The target is a cystatin domain-containing protein from the rotifer Brachionus, and the sequence used here may be just one domain of it. The binding site brings together helices, strands and loops, mixing hydrophobic patches with polar side chains.

The target sequence: MKIQFLIFLSLAALAYGKSQCVQSESHESEQSENLHVGNQKPLSIEELNLDTIIQTALNATHLYNLQDNSTKNYYKLVCIKSGTSQLVAGVIYRLNVTLQKTECLKSDLFGENLESGDDSGLLSMRSLDNIENCKLSTETQDIVLKVLSTPWKKVFYQLV

The starting design, a 70-residue minibinder: NDEEELEELRKAYKKFRESFEEAEDKKERKKGLKKMAEFLEKNKELKERFPYLWNIIIQMLIIIELILAQ

Backbone model:
Amino acid sequence: MKIQFLIFLSLAALAYGKSQCVQSESHESEQSENLHVGNQKPLSIEELNLDTIIQTALNATHLYNLQDNSTKNYYKLVCIKSGTSQLVAGVIYRLNVTLQKTECLKSDLFGENLESGDDSGLLSMRSLDNIENCKLSTETQDIVLKVLSTPWKKVFYQLV
Amino acid sequence: NDEEELEELRKAYKKFRESFEEAEDKKERKKGLKKMAEFLEKNKELKERFPYLWNIIIQMLIIIELILAQ
Repeated sequence: MKIQFLIFLSLAALAYGKSQCVQSESHESEQSENLHVGNQKPLSIEELNLDTIIQTALNATHLYNLQDNSTKNYYKLVCIKSGTSQLVAGVIYRLNVTLQKTECLKSDLFGENLESGDDSGLLSMRSLDNIENCKLSTETQDIVLKVLSTPWKKVFYQLV
Repeated sequence: NDEEELEELRKAYKKFRESFEEAEDKKERKKGLKKMAEFLEKNKELKERFPYLWNIIIQMLIIIELILAQ
């Protein structure tokens, strides 16, 4: 197993999606997560702050906003409180997050090419910058984002 | 220029995904994984210039490594 080799390539520092909350390890773990192949593994606090997990949450949040018809406003990811991962034919993440209502309308953001994404359907840097510039309201939501990552497929992320 | 270098990274990403799906066995997939990692190593300057796509590619390689280790 060569995960350490990939870590040597190092992740780029991102300015987006840093959690602003108290984080915890999930209570669903029975024991050490290292021995449970195919079971839900709790994400440690260190893992919740990895850029790969943050990017997963940002894209899952975006998919949630696109599917949610109950509000016109875009809700921004502000915290990944806890979560689990589950190795399948891909990885299923179950992320307990806090979203904060922005004053930007989804329709206004879409008119700025928010829908155009990149080739993989992933949230673009331009879209992230636009969302970060939105003025925030005081309303928040706590939800669970259940997202499947299948990186070899055209659709990298799916809400499940 | 930035547009040209970004396109090189996007092409490498797409080529890897296509070769992964077309591979006949695990050994061929591991070989492709190694080639993609070597590409990133040789092009480390792209990390700071295109950080979001860089991290997406790294995440993909990590998940694939986990799957292949089963």

All structures and binding outcomes here are computed, and none has been measured.

The starting binder lays its third helix across the site, from target Met125 and Leu128, past Thr52 and Gln55, to Leu87 and Val91. Its first helix meets the target loop around Trp152, and its second touches the target's N-terminal helix. Each step edits the binder and is compared with the reference, the best design up to that point.

The first step, p.Arg10Leu, gives a predicted loss. Neither arginine nor leucine at this spot in the first helix keeps a steady hold on the target, so the contacts do not explain it.

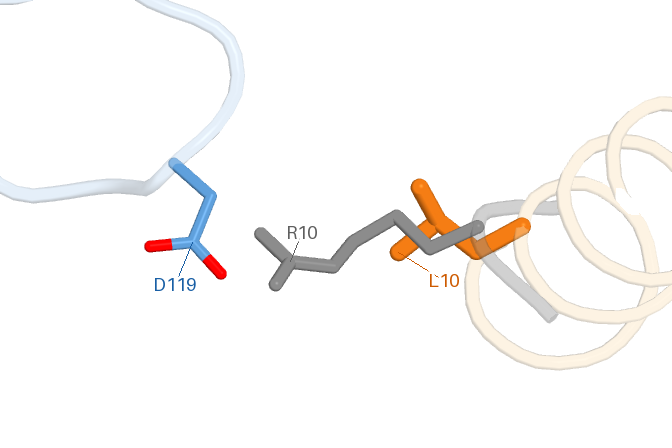
The p.Arg10Leu edit near target Asp119, with the old side chain in gray, the new one in orange and target residues in blue. In every panel, a dashed line is a polar contact in that particular model; the discussion ignores those that don't recur across predictions.

With p.Gln59Leu + p.Glu65Lys, predicted affinity decreases sharply, and the binder cannot be placed reliably. In the reference's third helix, Gln59 hydrogen-bonds to target Thr56 and Tyr157 and lies against Thr52 and Phe156, while Glu65 touches target Ile3. Leucine cannot make those hydrogen bonds, a plausible cost, though the edits are not tested separately.

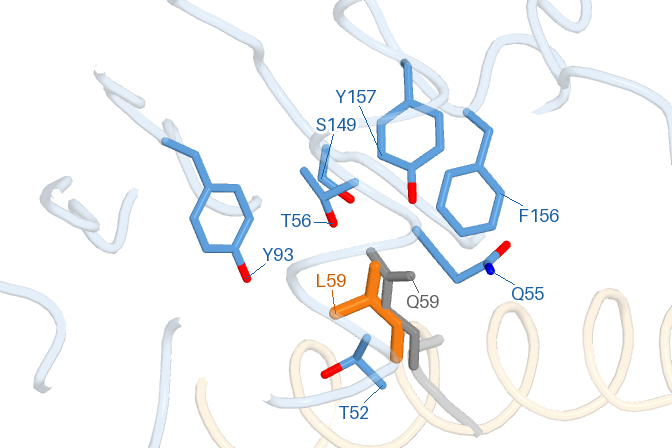
The p.Gln59Leu edit with target Thr52, Thr56, Phe156 and Tyr157.

Next, p.Met60Phe + p.Ile63Thr is predicted to diminish binding. In the third helix, Phe60 keeps methionine's contact with target Pro151 and adds Trp152. Thr63 keeps isoleucine's contacts with Val91 and Pro151 and adds Gly90. Touching more is not necessarily fitting better: the rigid ring, or a hydroxyl in this greasy patch, may be responsible.

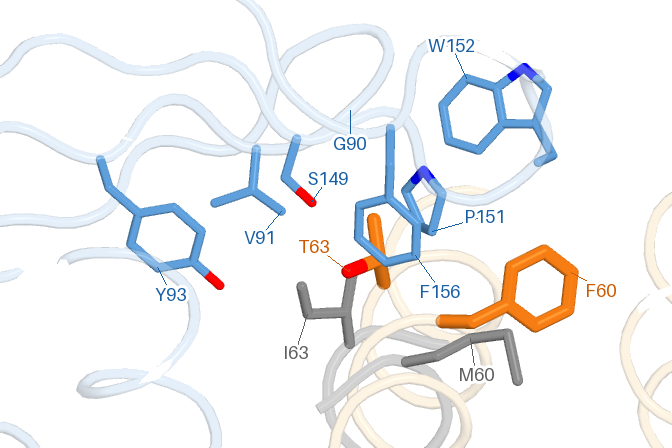
The p.Met60Phe and p.Ile63Thr edits with target Gly90, Val91, Pro151 and Trp152.

The combination p.Arg17Tyr + p.Glu21Arg + p.Leu40Phe brings a large predicted loss. In the first helix, Arg17 had bonded to the backbone of target Lys153 and Glu21 had rested on Trp152, while Leu40 in the second helix met target Leu9. The variant has no dependable binding arrangement, and no single edit can be blamed.

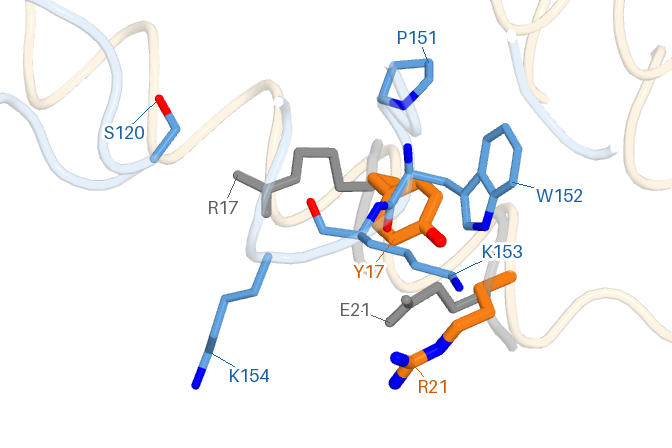
The p.Arg17Tyr and p.Glu21Arg edits, laid onto the reference pose, with target Pro151, Trp152 and Lys153.

For p.Tyr52Leu, the result is a predicted gain, and this becomes the reference. Early in the third helix, tyrosine had hydrogen-bonded to target Asn59 and the Leu123 backbone. Leucine gives up those bonds but still nestles against target Gln55, Met125 and Leu128, adds Ser124, and bonds to Gln55 through its own backbone. A compact hydrophobic side chain seems to seat the helix better. Elsewhere, binder Tyr13 gains a bond to the target's Pro151 backbone, while Arg17 loses its bond to Lys153.

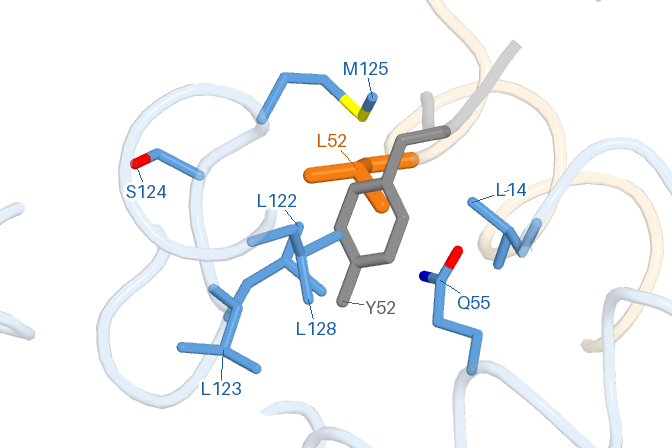
The p.Tyr52Leu edit with target Gln55, Ser124, Met125 and Leu128.

Predicted affinity falls steeply with p.Ile58Ser + p.Gln59Ser + p.Leu66Tyr, all in the third helix. In the reference, Ile58 covers target Leu9 and Thr52, Gln59 bonds to Thr56, Ser149 and Tyr157, and Leu66 meets Ile3 and Leu87. The serines may be too short to replace those contacts, or tyrosine too bulky, but the model offers no trustworthy pose to check.

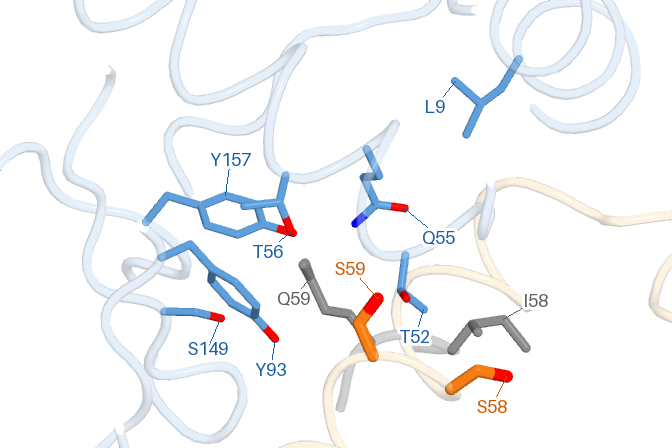
The p.Ile58Ser and p.Gln59Ser edits with target Leu9, Thr52, Thr56, Ser149 and Tyr157.

The edit p.Leu40His produces a predicted loss. Leucine only grazes target Leu9, and histidine only grazes Leu6. Such faint contacts explain little, though a polar ring might pack less well within the binder itself.

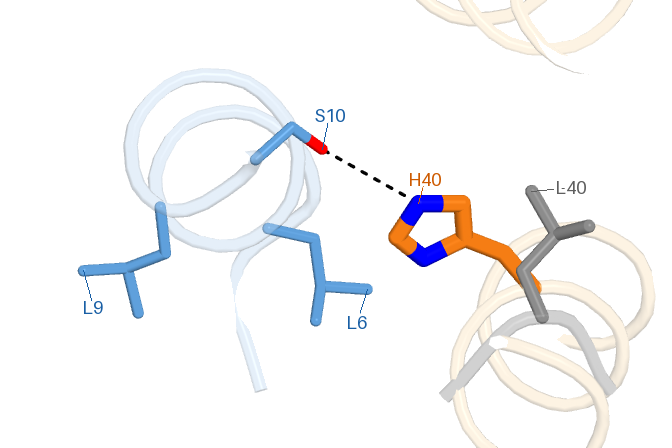
The p.Leu40His edit with target Leu6, Leu9 and Ser10.

With p.Tyr13Trp, binding is predicted to diminish greatly, and no convincing complex emerges. From the first helix, Tyr13 had leaned on target Phe156 and hydrogen-bonded to the Pro151 backbone. Tryptophan is also aromatic, but it is larger and has no hydroxyl, so it probably cannot reproduce that fit.

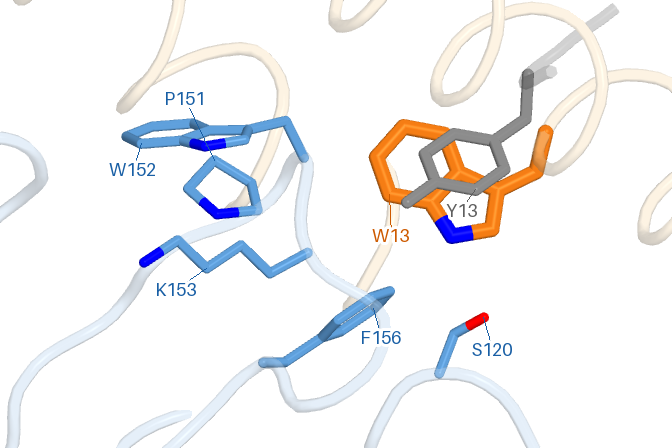
The p.Tyr13Trp edit with target Pro151, Trp152 and Phe156.

Adding one methylene in the third helix, p.Asn55Gln causes a large predicted loss. The binder's Asn55 had touched target Asp51 and both packed against and hydrogen-bonded to target Gln55. The replacement keeps only the Asp51 contact. The amide is the same, which suggests that its exact placement matters.

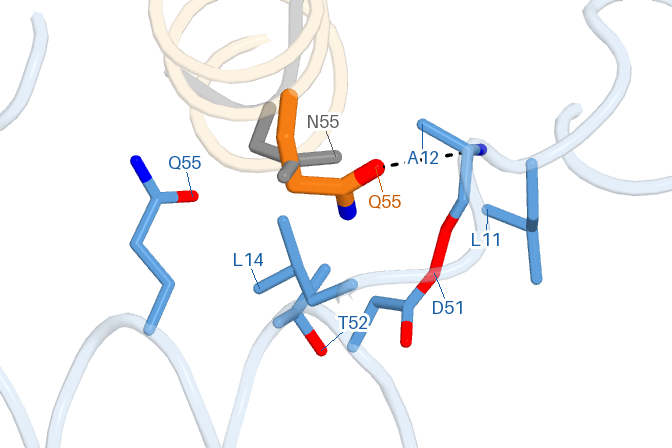
The p.Asn55Gln edit with target Asp51, Thr52 and Gln55.

On its own, p.Gln59Lys decreases predicted affinity severely and leaves the binder's position uncertain. Glutamine can both donate and accept hydrogen bonds among the hydroxyls of target Thr56, Ser149 and Tyr157. Lysine can only donate, and it would probably bury a charge.

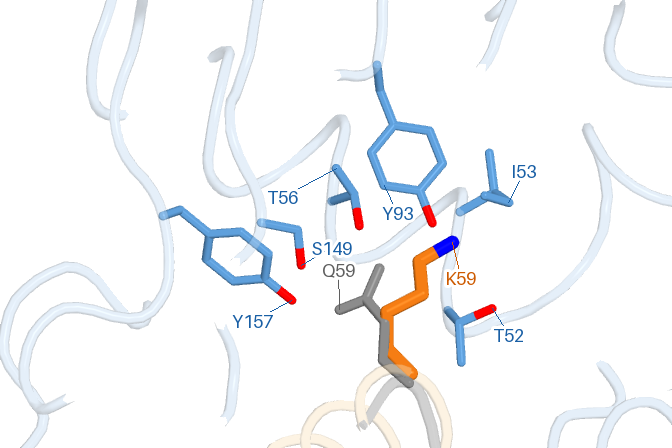
The p.Gln59Lys edit, laid onto the reference pose, with target Thr56, Tyr93, Ser149 and Tyr157.

A large predicted loss follows p.Met60Trp. Tryptophan touches target Pro151 and Trp152, just as methionine does in the reference, but binder Ile63 loses target Gly90 and binder Leu66 loses Leu87. The bulky ring may lever the end of the helix away, which would also fit the earlier result with phenylalanine.

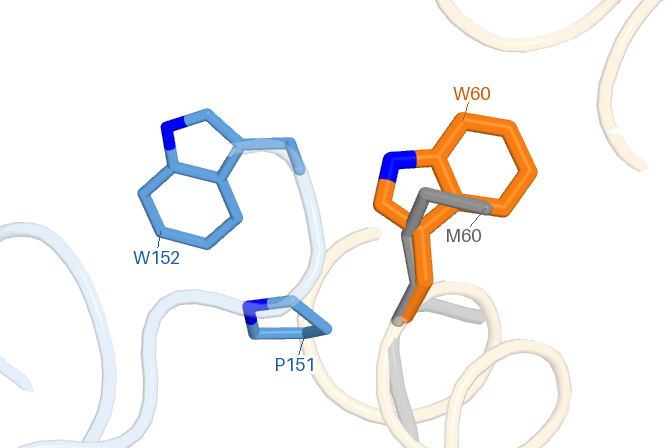
The p.Met60Trp edit with target Pro151 and Trp152.

The step p.Gln59Arg is predicted to diminish binding heavily, with no reliable pose. Arginine offers plenty of hydrogen-bond donors, but it is long and charged. Taken with leucine, serine and lysine, it suggests that the pocket around target Thr56, Ser149 and Tyr157 prefers a neutral polar group with glutamine's reach.

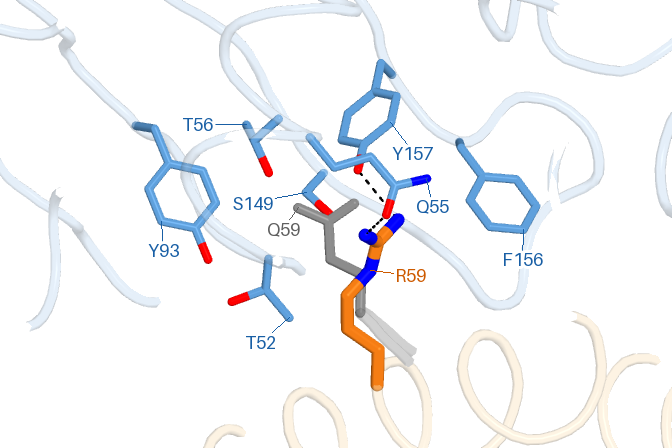
The p.Gln59Arg edit with target Thr56, Tyr93, Ser149 and Tyr157.

Together, p.Arg17Gln + p.Ile58Leu deliver a large predicted gain, and both enter the reference. Gln17 does what arginine had been doing, resting on target Trp152 and bonding to its backbone. Leu58 keeps target Thr52 and trades Leu9 for Leu6. Binder Lys47 also forms a salt bridge with target Asp51, and binder Tyr13 and Gln59 settle against Pro151 and Tyr157, respectively. The whole interface may be better seated, but neither edit can claim the credit alone.

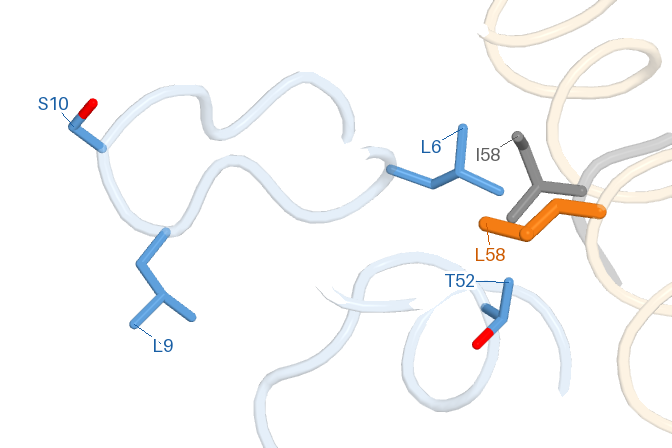
The p.Ile58Leu edit with target Leu6, Leu9 and Thr52.

Under p.Glu48Gln + p.Leu52Val, predicted affinity decreases greatly. In the second helix, Gln48 touches target Ala13, where glutamate had no lasting partner. Val52 holds on to target Leu122 and Met125 but loses Gln55, Ser124 and Leu128, and binder Asn55 loses its hydrogen bond too. Valine is probably too short for the space that leucine fills, although the edits are not isolated.

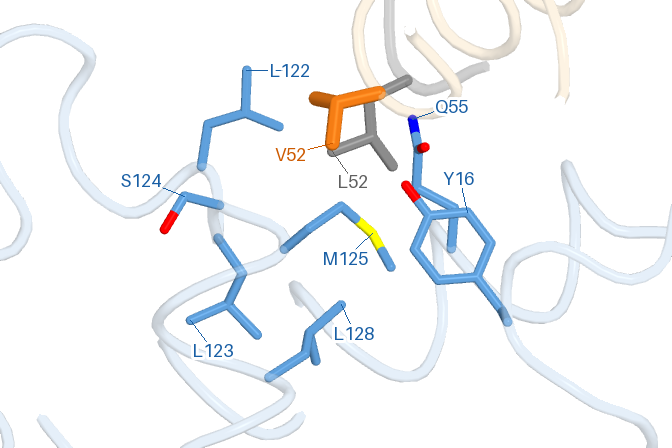
The p.Leu52Val edit with target Gln55, Leu122, Ser124, Met125 and Leu128.

The step p.Tyr13Glu + p.Asn55Tyr + p.Gln70Glu gives a large predicted loss and no credible complex. It replaces the ring lying on target Pro151 and Phe156, the small amide bonded to target Gln55, and the terminal residue touching Leu87. Positions 13 and 55 have each proved sensitive alone, so either could account for the result.

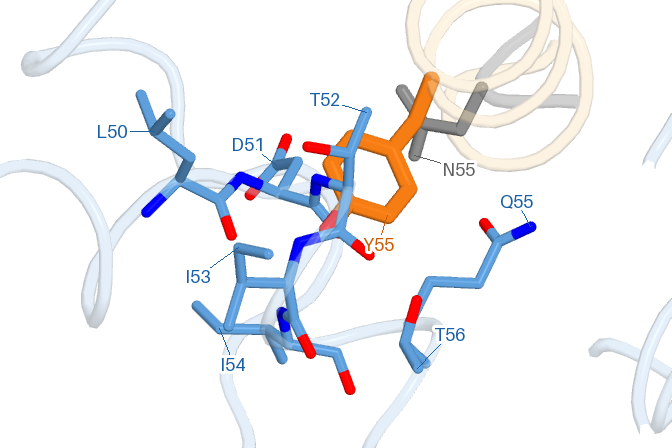
The p.Asn55Tyr edit, laid onto the reference pose, with target Asp51, Thr52 and Gln55.

In the third helix, p.Ile56Arg + p.Ile63Val + p.Glu65Lys is predicted to boost binding, and all three edits join the reference. Arg56 keeps isoleucine's contacts with target Leu122 and Phe156, drops Pro151 and Tyr157, and bonds to the Leu123 backbone. Val63 retains target Gly90, Val91, Pro151 and Trp152 but leaves Ser149. Lys65 has no steady partner, whereas glutamate touched target Met1.

The pose also shifts. Binder Gln17 now bonds to the backbone of target Pro151 and Lys153, Gln59 bonds to Tyr93, and Tyr13 lets go of Pro151. The benefit may come from this resettling and cannot be assigned to one edit.

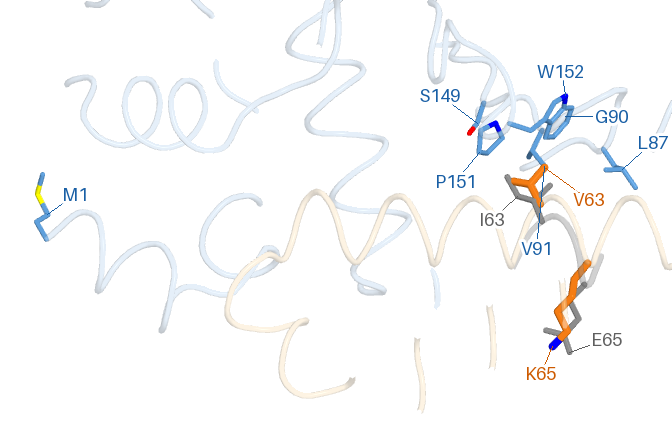
The p.Ile63Val and p.Glu65Lys edits with target Met1, Gly90, Val91, Pro151 and Trp152.

With p.Asn55Trp comes a large predicted loss. Tryptophan lies against target Gln55 without asparagine's hydrogen bond. Binder Leu52 also loses its hold on that glutamine, and the Lys47 salt bridge to target Asp51 disappears. As with glutamine and tyrosine here, a larger side chain seems to disturb a closely spaced polar junction.

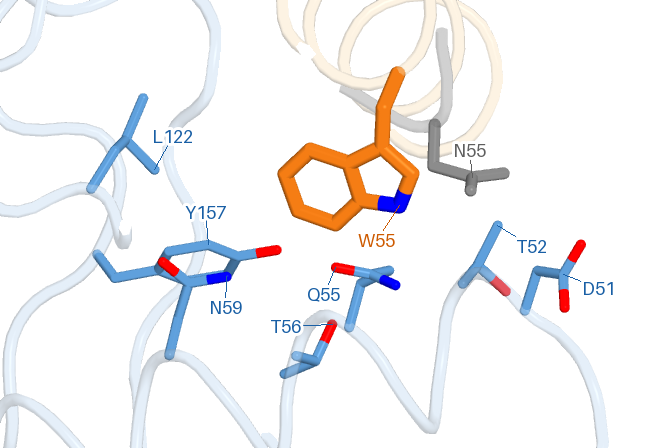
The p.Asn55Trp edit with target Asp51, Thr52 and Gln55.

Predicted affinity is essentially unchanged by p.Ile67Leu, so the reference keeps isoleucine. Near the end of the third helix, leucine preserves the contact with target Trp152 and adds Leu87 and Ala89. This edge appears to accept either hydrophobic shape.

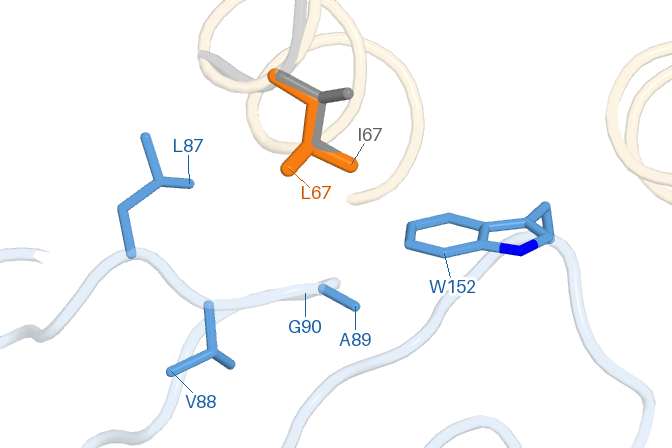
The p.Ile67Leu edit with target Leu87, Ala89 and Trp152.

The edit p.Glu48Asp is also about neutral in the prediction and is not carried forward. Glutamate only brushes target Ile7, and aspartate makes no persistent contact. With the charge preserved, there is probably little to gain or lose.

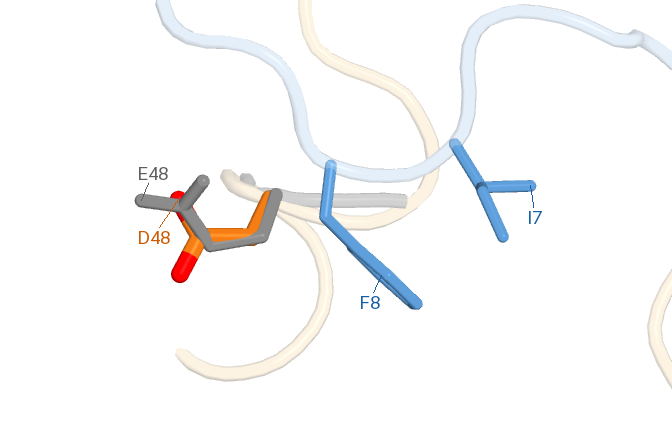
The p.Glu48Asp edit with target Ile7 and Phe8.

The best design overall carries p.Arg17Gln + p.Tyr52Leu + p.Ile56Arg + p.Ile58Leu + p.Ile63Val + p.Glu65Lys. It shows a large predicted gain over the start, and its interface is modelled with confidence.

Its sequence: NDEEELEELRKAYKKFQESFEEAEDKKERKKGLKKMAEFLEKNKELKERFPLLWNRILQMLIVIKLILAQ

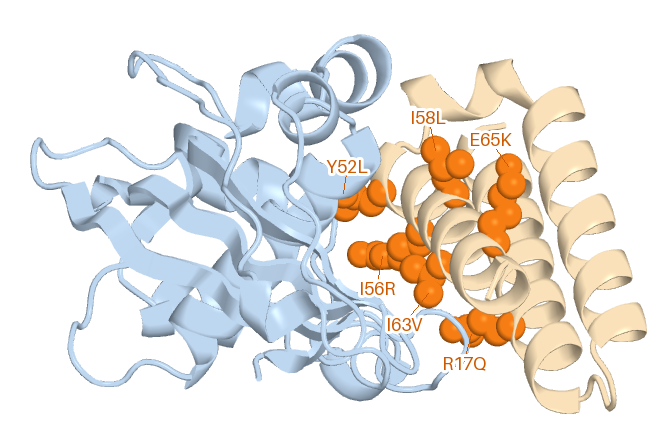
The whole final complex, with the target in pale blue, the binder in pale orange and the side chains that differ from the start as orange spheres.

For this target, the predictions favor a helix with precisely sized polar residues at its center. Binder position 55 suits asparagine, bonded to target Gln55, and position 59 suits glutamine, reaching target Tyr93 and Ser149. Nearby, Lys47 pairs with target Asp51 and Arg56 bonds to the Leu123 backbone, though neither was tested alone.

Around that center, the predictions favor moderately sized nonpolar side chains: leucine at binder position 52 against target Met125 and Leu128, leucine at 58 on Thr52, methionine at 60 on Pro151, valine at 63 by Val91, and isoleucine or leucine at 67 on Trp152. The first helix completes the interface, with Tyr13 on target Phe156, and Gln17 and Phe20 on the Trp152 loop. The predictions argue against a larger residue at 55, a positive charge at 59 and tryptophan at 13 or 60, and more tentatively against shortening Leu52.